The starting design is a 93-residue, four-helix minibinder against a ubiquitin-like domain-containing protein from Hemiptera. All structures and binding effects described here come from computation, and none has been measured in a laboratory.

Target sequence: MMKITVKVFQGQETTFEVNDRTSVKELKQHVSQALKVPVNQQKLLLTGKPLSDEKCLVDYPLIKDGTKINLVVKKAEEECVLRLAVINYLKNRFSEAETGRIADEFMKEFNRSMSTLNLEDIERIATTYYTDD

Starting design: GAEGILGQLRALERLADRRDEDGAGQDLLRAYLRQTLLDALDYFLQNPSPRARRVMRKYFRNQRRFARRLDRRNRRRLEADLDEAAEIVDEAQ

Structure prediction before any mutation:
């Protein structure tokens, strides 16, 4: 038995008792029960490298008692945060029905733009953040 | 593509500059920046390389400088996101 800490990106840490025969998918099931994050929305990272669902913890030599594993929630779940921020901005300016429609359109445009993102796009966006106008 | 993101970013920047009483424009801008950060991080984790790491470091540095435009509460929250993302990228080999 060993204790593994799972740290949610910008969230809490939770410790789980597992053994070297525990699969990554089984670990995700424990995480899902504890943190209410569906298994299919979890990306577990060890030193920045994604863990494969089909492998066991023993297949990762760096996993020992006390190891911290990072959890990044799949972007679809995080987009709810952005959509809620759009709604919160619009609610004092538009009706509930119009707010929902505008937020849905905004998110569709955002997701369309992000669906083809490549490294050159990321660099171009980064360069724009640098511009000090 | 990048053009769509930059267009939305500029629109949200204008809304944040109004400094509405409830701070909703500032909150929206931070939420947008956070979401683009998460998507960029997801790209890097699927496509790691020395070049990608350098681009991500530029991304984090420049977004941190841009975050100075946010109010104190939203700036601190975004900087924490950036610190955590940078740690993940730096540990990836």
């Amino acid at each position: 038995m060993m204790k593994i800490t799972v740290k949610v990106f910008q969230g809490q840490e939770t410790t789980f008792e597992v053994n070297d025969r525990t699969s990554v998918k089984e670990l995700k099931q424990h995480v899902s029960q504890a943190l209410k994050v569906p298994v299919n929305q979890q990306k577990l990272l060890l030193t920045g490298k994604p863990l494969s669902d089909e492998k066991c913890l023993v297949d990762y030599p760096l996993i020992k008692d006390g190891t911290k594993i990072n959890l990044v929630v799949k972007k679809a779940e995080e987009e709810c945060v952005l959509r809620l921020a759009v709604i919160n901005y619009l609610k004092n300016r538009f009706s509930e029905a119009e707010t929902g429609r505008i937020a849905d359109e905004f998110m569709k445009e955002f997701n369309r733009s992000m669906s083809t993102l490549n490294l050159e796009d990321i660099e171009r966006i980064a360069t724009t953040y640098y511009t000090d106008d | 593509g990048a053009e769509g993101i930059l267009g939305q970013l500029r629109a949200l920047e204008r809304l944040a500059d109004r400094r509405d009483e409830d701070g909703a424009g500032q909150d929206l801008l931070r939420a947008y920046l956070r979401q683009t950060l998460l998507d960029a991080l997801d790209y890097f984790l699927q496509n790691p390389s020395p070049r990608a790491r350098r681009v991500m470091r530029k991304y984090f540095r420049n977004q941190r400088r841009f975050a100075r435009r946010l109010d104190r509460r939203n700036r601190r929250r975004l900087e924490a996101d950036l610190d955590e993302a940078a740690e993940i990228v730096d540990e990836a080999q």

Binder helices 1 to 3 lie against the target's helical region, covering hydrophobic residues such as L82, Y89, F106, F110 and I122. Helix 4 and the later turns of helix 2 reach the target's strands and loops around F9 and L45. Each design makes replacements in the parent sequence, meaning the best binder so far, and is compared with it.

## Design 1

Q8K and Q63L leave predicted binding unchanged. Binder K8 trades a hydrogen bond to the backbone of target F106 for a salt bridge with target E109, plausibly an even exchange. Binder position 63 shifts from target Y129 to Y130. Neither replacement is kept.

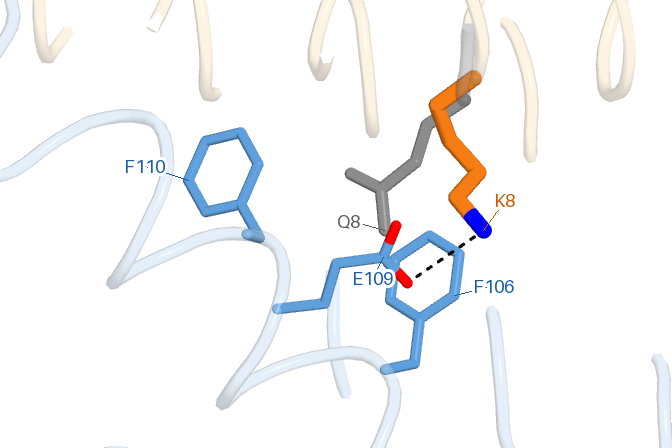
Q8K beside target F106, E109 and F110, with the old side chain gray, the new one orange and target residues blue. Dashes in these pictures mark polar contacts in a single prediction; some don't hold up in repeat predictions, and the text doesn't count them.

## Design 2

With R10H and A85I, predicted binding is again unchanged, so the parent sequence stands. Binder residue 10 only grazes the target in either form. The larger I85 meets target F9 just as alanine does, finding no new partner.

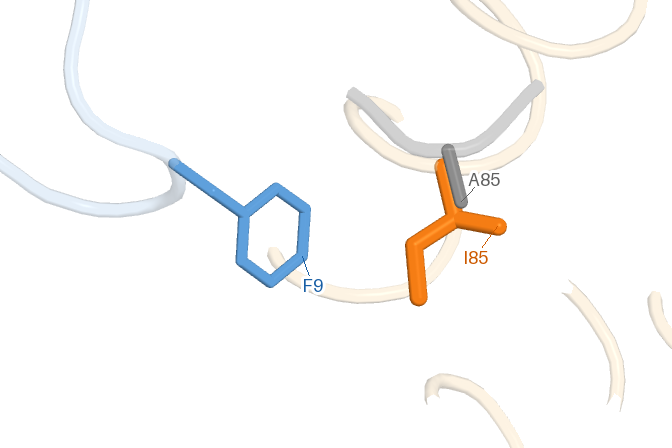
A85I next to target F9.

## Design 3

Q8L, D17R and A31I make no appreciable difference to predicted binding and are dropped. Binder L8 gives up the hydrogen bond but stays against target F106 and F110, while residue 17 remains off the interface. Binder I31 fills in against target V81, L82 and A85, with no net benefit to the design.

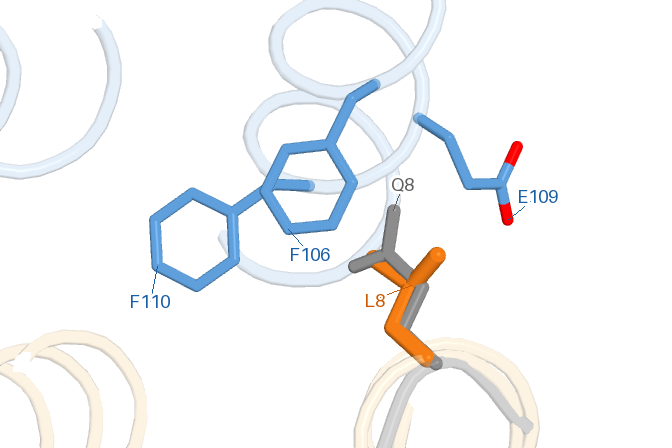
Q8L with target F106, E109 and F110.

## Design 4

L28A, L45V and F66L improve predicted binding, and this becomes the parent sequence. All three shrink a side chain. Binder A28 largely withdraws from target A85, V86 and Y89, V45 keeps target L45 but loses G48, and L66 leaves target Y129.

Those losses do not explain the gain. Less bulk may let the helices settle differently, since binder R34 now hydrogen-bonds with target Q10, but no single replacement can be credited.

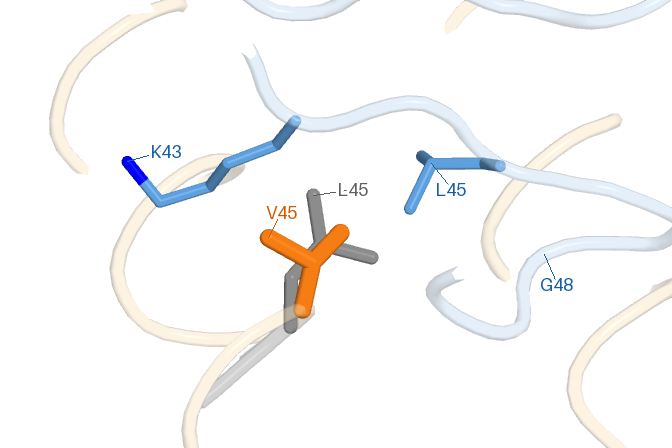
L45V near target K43, L45 and G48.

## Design 5

D20M, A24V and R69N reduce predicted binding and are discarded. Methionine cannot make binder D20's salt bridge with target R93, a likely cost. Binder V24 adds target N88 to its contact with Y89, and N69 loses an already faint contact.

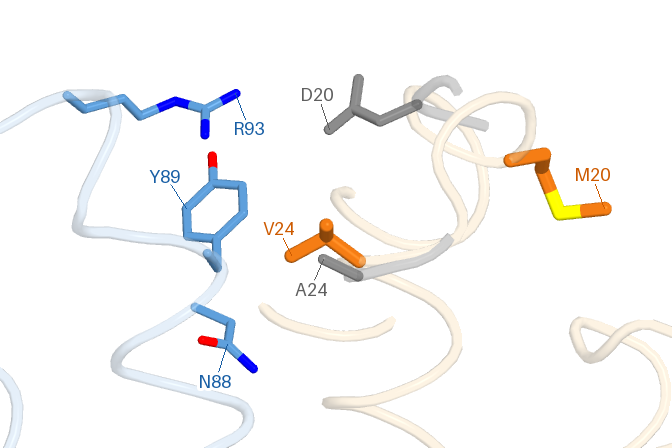
A24V and D20M with target N88, Y89 and R93.

## Design 6

For G1S, M56V and E91N, predicted binding is reduced, and the parent sequence stays. Binder S1 preserves the backbone hydrogen bonds to target S113 and T116, and residue 56 was marginal already. The shorter N91 pulls away from target T47, and binder R34 loses its hydrogen bonds with target Q10. Either change could contribute.

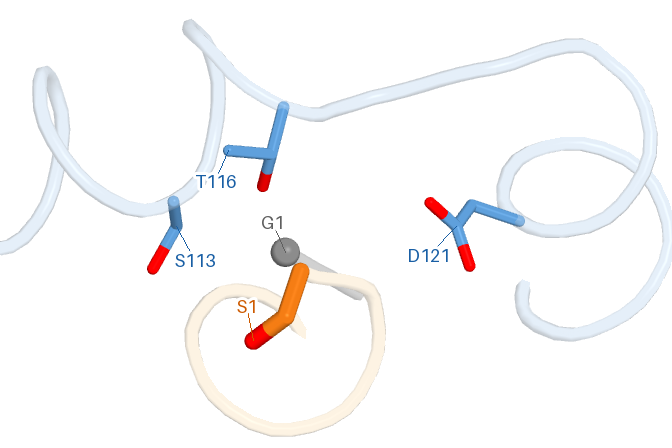
G1S beside target S113, T116 and D121.

## Design 7

L37S, Y43T and A85I reduce predicted binding, so none is retained. Binder S37 gives up leucine's hydrophobic contact with target F9. Binder T43 still meets target N118 and I122, but loses tyrosine's contact and backbone hydrogen bond with L119. These losses seem likelier causes than A85I, which keeps its contact and was tolerated in design 2.

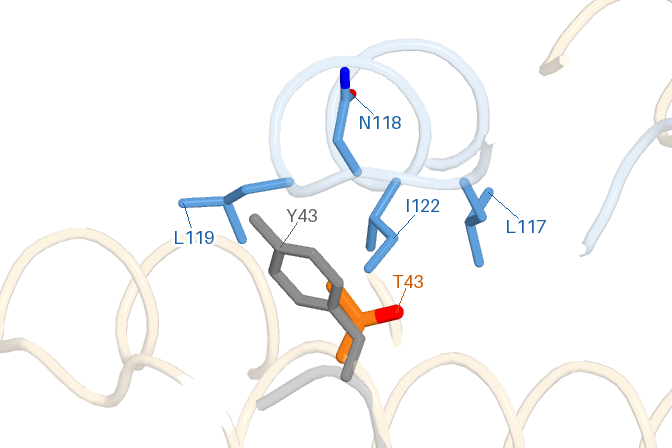
Y43T among target L117, N118, L119 and I122.

## Design 8

G4A, L12Y and A31L sharply reduce predicted binding and are set aside. Binder A4 stays peripheral, Y12 still meets target F106, and residue 31 moves from target L82 to V81. Binder G1 loses its hydrogen bonds and I5 leaves target F110, suggesting that added bulk displaces helix 1. The responsible replacement is unclear, particularly as isoleucine was tolerated at 31.

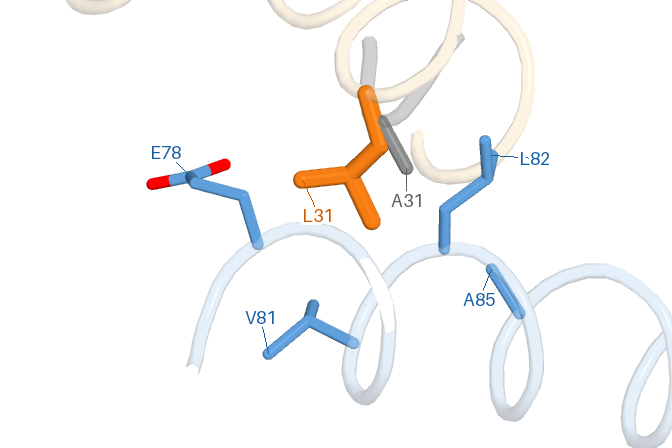
A31L near target E78, V81, L82 and A85.

## Design 9

With L15A and D42L, predicted binding is improved, giving a new parent sequence. Binder A15 still touches target Y89, and binder R18 now rests against that ring too. Binder L42 gives up salt bridges with target K43 and K74 to lie against V72 and K74.

Lysine has a long nonpolar stem, so leucine may suit this spot better than an aspartate that must shed water to pair. The two replacements' contributions cannot be separated.

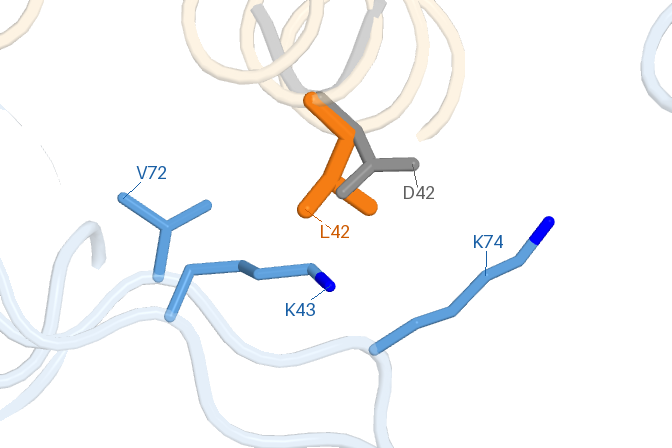
D42L with target K43, V72 and K74.

## Design 10

Predicted binding is greatly reduced by L38S, R51I and V55R, which are not kept. Binder S38 retains little of leucine's contact with target F9, V73 and K74. Binder I51 loses target L119 and the salt bridge with E123. Binder R55 supplies a bridge to target E123 but leaves I122, so restoring the charge pair apparently cannot offset the lost hydrophobic contacts.

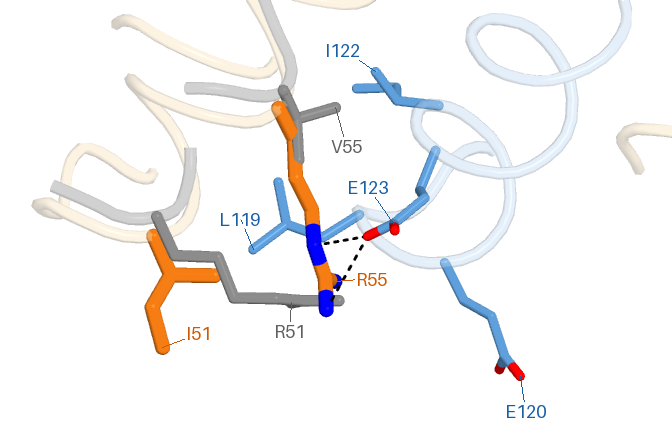
V55R and R51I with target L119, E120, I122 and E123.

## Design 11

Q35E and N62S leave predicted binding unchanged, and the parent sequence remains. Binder E35 keeps its contacts with target L82 and F110, though its charge sits near target E78. Binder S62 loses a hydrogen bond to the backbone of target I125 but gains Y129. New contacts from binder K58 to target A126 and T127 may compensate.

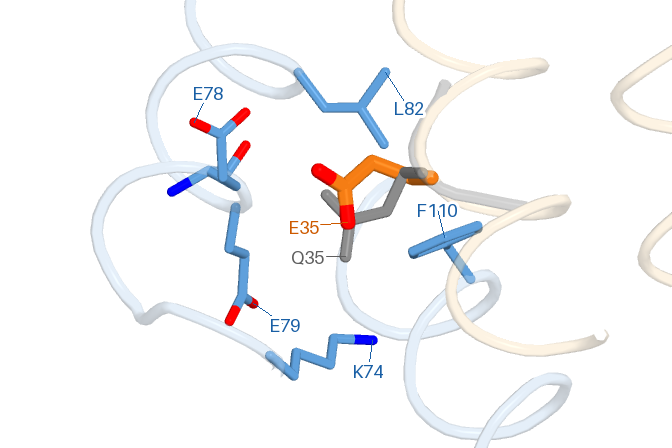
Q35E among target K74, E78, E79, L82 and F110.

## Design 12

After A24L and E84N, predicted binding is about the same, so neither carries forward. Binder L24 meets target N88 and Y89, as alanine does. Binder N84 stays against target F9 but loses the salt bridge with K7 and the hydrogen bond to Q10, suggesting that those polar links are dispensable here.

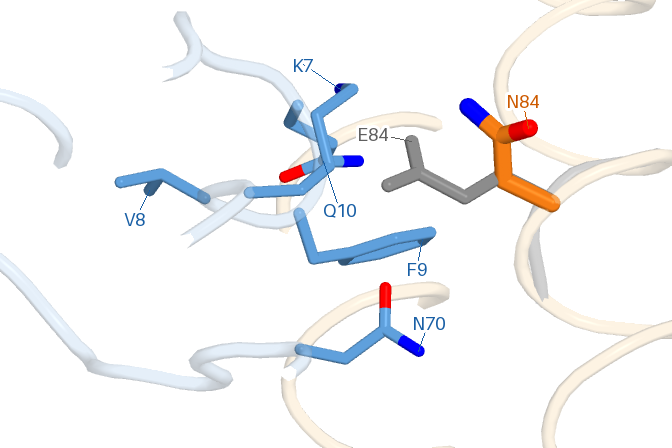
E84N beside target K7, V8, F9, Q10 and N70.

## Design 13

G4K, D22P and Y32M leave predicted binding level and are not adopted. Binder K4 reaches target E109, while P22 loses only glancing contacts. Binder M32 keeps target F110 but drops L82 and F106, so a flexible hydrophobic side chain may suffice there.

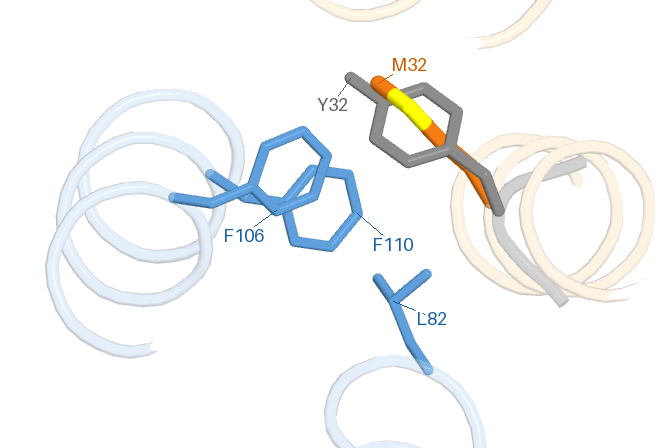
Y32M with target L82, F106 and F110.

## Design 14

R10D and I88E greatly reduce predicted binding and are discarded. Binder residue 10 remains marginal, while E88 loses isoleucine's contact with target N70 and only brushes F9. The salt bridge from binder D20 to target R93 also disappears. Added negative charge may disturb the fit or the binder's fold, but the local contacts hardly explain so large a drop.

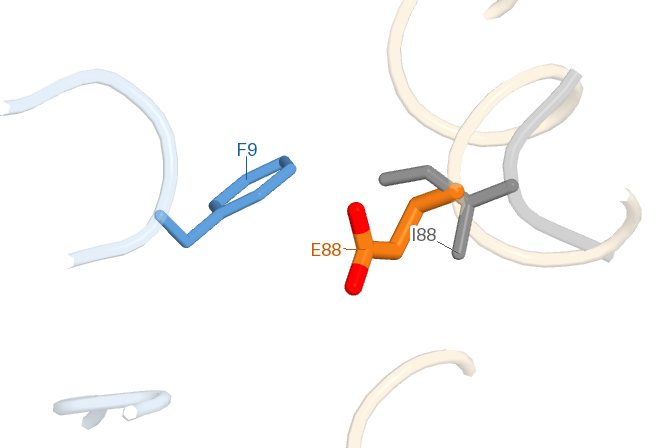
I88E near target F9, with the old binder overlaid on the new pose.

## Design 15

Predicted binding is reduced with L9P and L66F, so the parent sequence stays. Both binder leucines touch target Y130 in the parent sequence. P9 shifts to target Y129, and F66 has no lasting contact. Proline probably distorts helix 1, consistent with binder A2 leaving target D121 and R124.

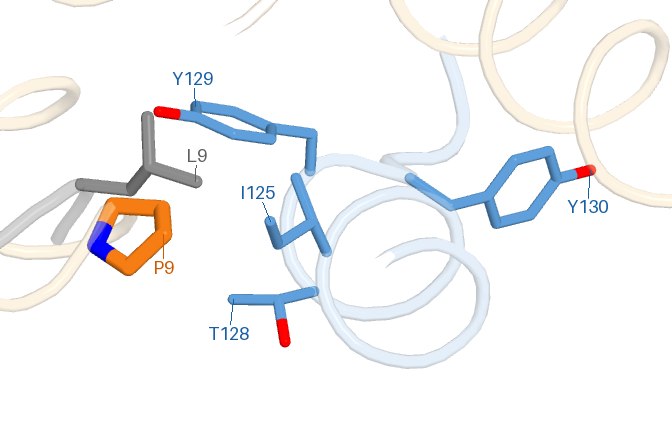
L9P near target I125, T128, Y129 and Y130.

## Design 16

Y43D and V45Y reduce predicted binding and are dropped. Binder D43 loses target L119, as threonine did, suggesting that this site favors a longer, less polar side chain. Binder Y45 adds target P50, but neighboring binder Q46 loses target K43, perhaps through crowding.

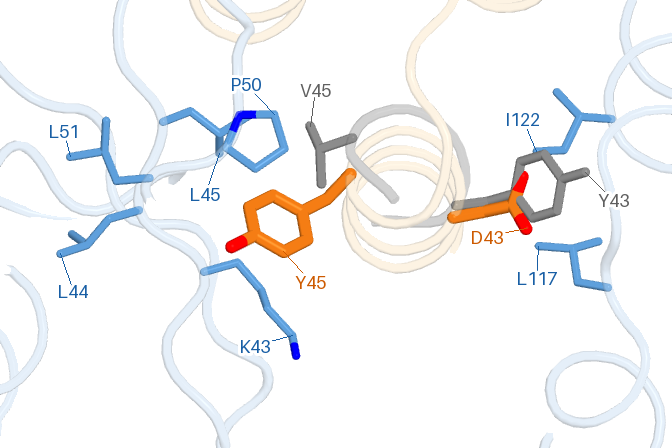
Y43D and V45Y with target K43, L44, L45, P50, L51, L117 and I122.

## Design 17

With A24S and A85V, predicted binding is sharply reduced, and neither is kept. Binder S24 still meets target N88 and Y89, and V85 still meets target F9, so their contacts do not explain it. Further away, binder R34 loses its salt bridge with target E78 and a hydrogen bond to Q10.

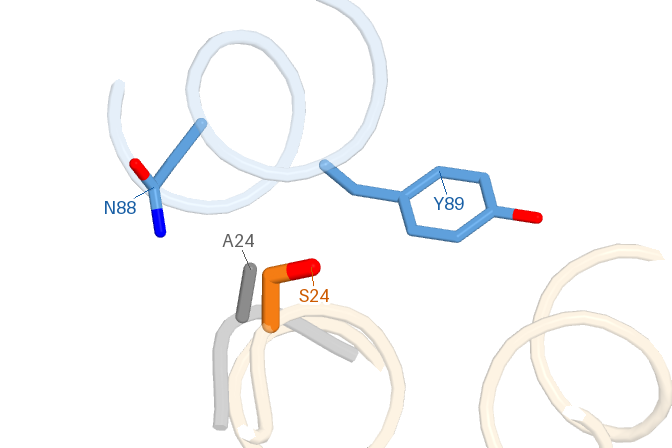
A24S beside target N88 and Y89.

## Design 18

R18M, D39I and A85W greatly reduce predicted binding, leaving the parent sequence in place. Binder M18 loses arginine's hydrogen bond to target Y89. Binder I39 gains target F110 but forfeits the salt bridge with K74, and W85 finds no partner beyond target F9. Binder R34's hydrogen bonds with target Q10 also go, so lost polar contacts may outweigh the added hydrophobic surface.

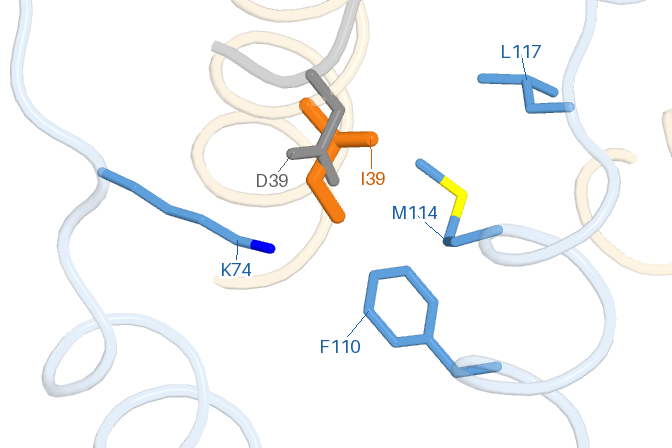
D39I with target K74, F110, M114 and L117.

## What the predictions favor

The best overall is design 9, carrying L28A, L45V, F66L, L15A and D42L. Its predicted binding is much improved over the start, and its modelled interface is confident.

Final design: GAEGILGQLRALERAADRRDEDGAGQDALRAYLRQTLLDALLYFVQNPSPRARRVMRKYFRNQRRLARRLDRRNRRRLEADLDEAAEIVDEAQ

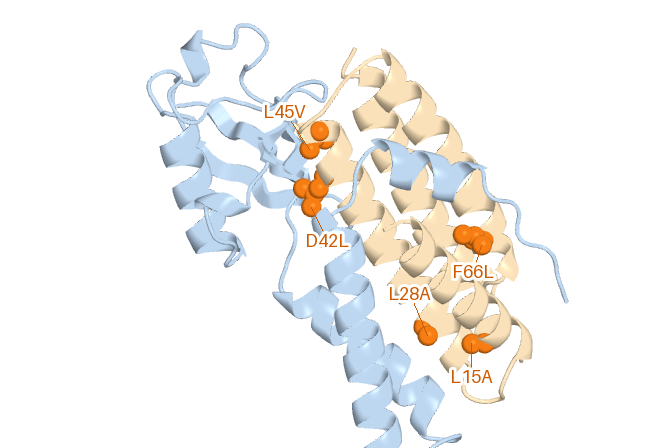
The final complex, with the target pale blue, the binder pale orange and side chains differing from the start as orange spheres.

Because replacements came in groups, preferences at individual positions remain inferences. The predictions favor hydrophobic binder residues at 37, 38 and 42 against target F9, V72 and K74, and Y43 and V55 against target L119 and I122. Binder I5, L12 and Y32 cover the target patch around F106, F110 and M114, while leucines at 9 and 66 meet target Y130. Alanines at binder 15 and 28 and valine at 45 accompany the gains.

The polar pairs that seem worth keeping are binder R18 with target Y89, D20 with target R93, R34 with target Q10 and E78, D39 with target K74, and R51 with target E123. Binder positions 8, 35, 62 and 84 appear more forgiving.

The predictions argue against proline within helix 1, small polar residues at binder 37, 38 or 43, and the acidic pair at 10 and 88. Enlarging binder A31 or A85 never comes with a gain, so this target appears to favor side chains that fit closely over those that simply add bulk.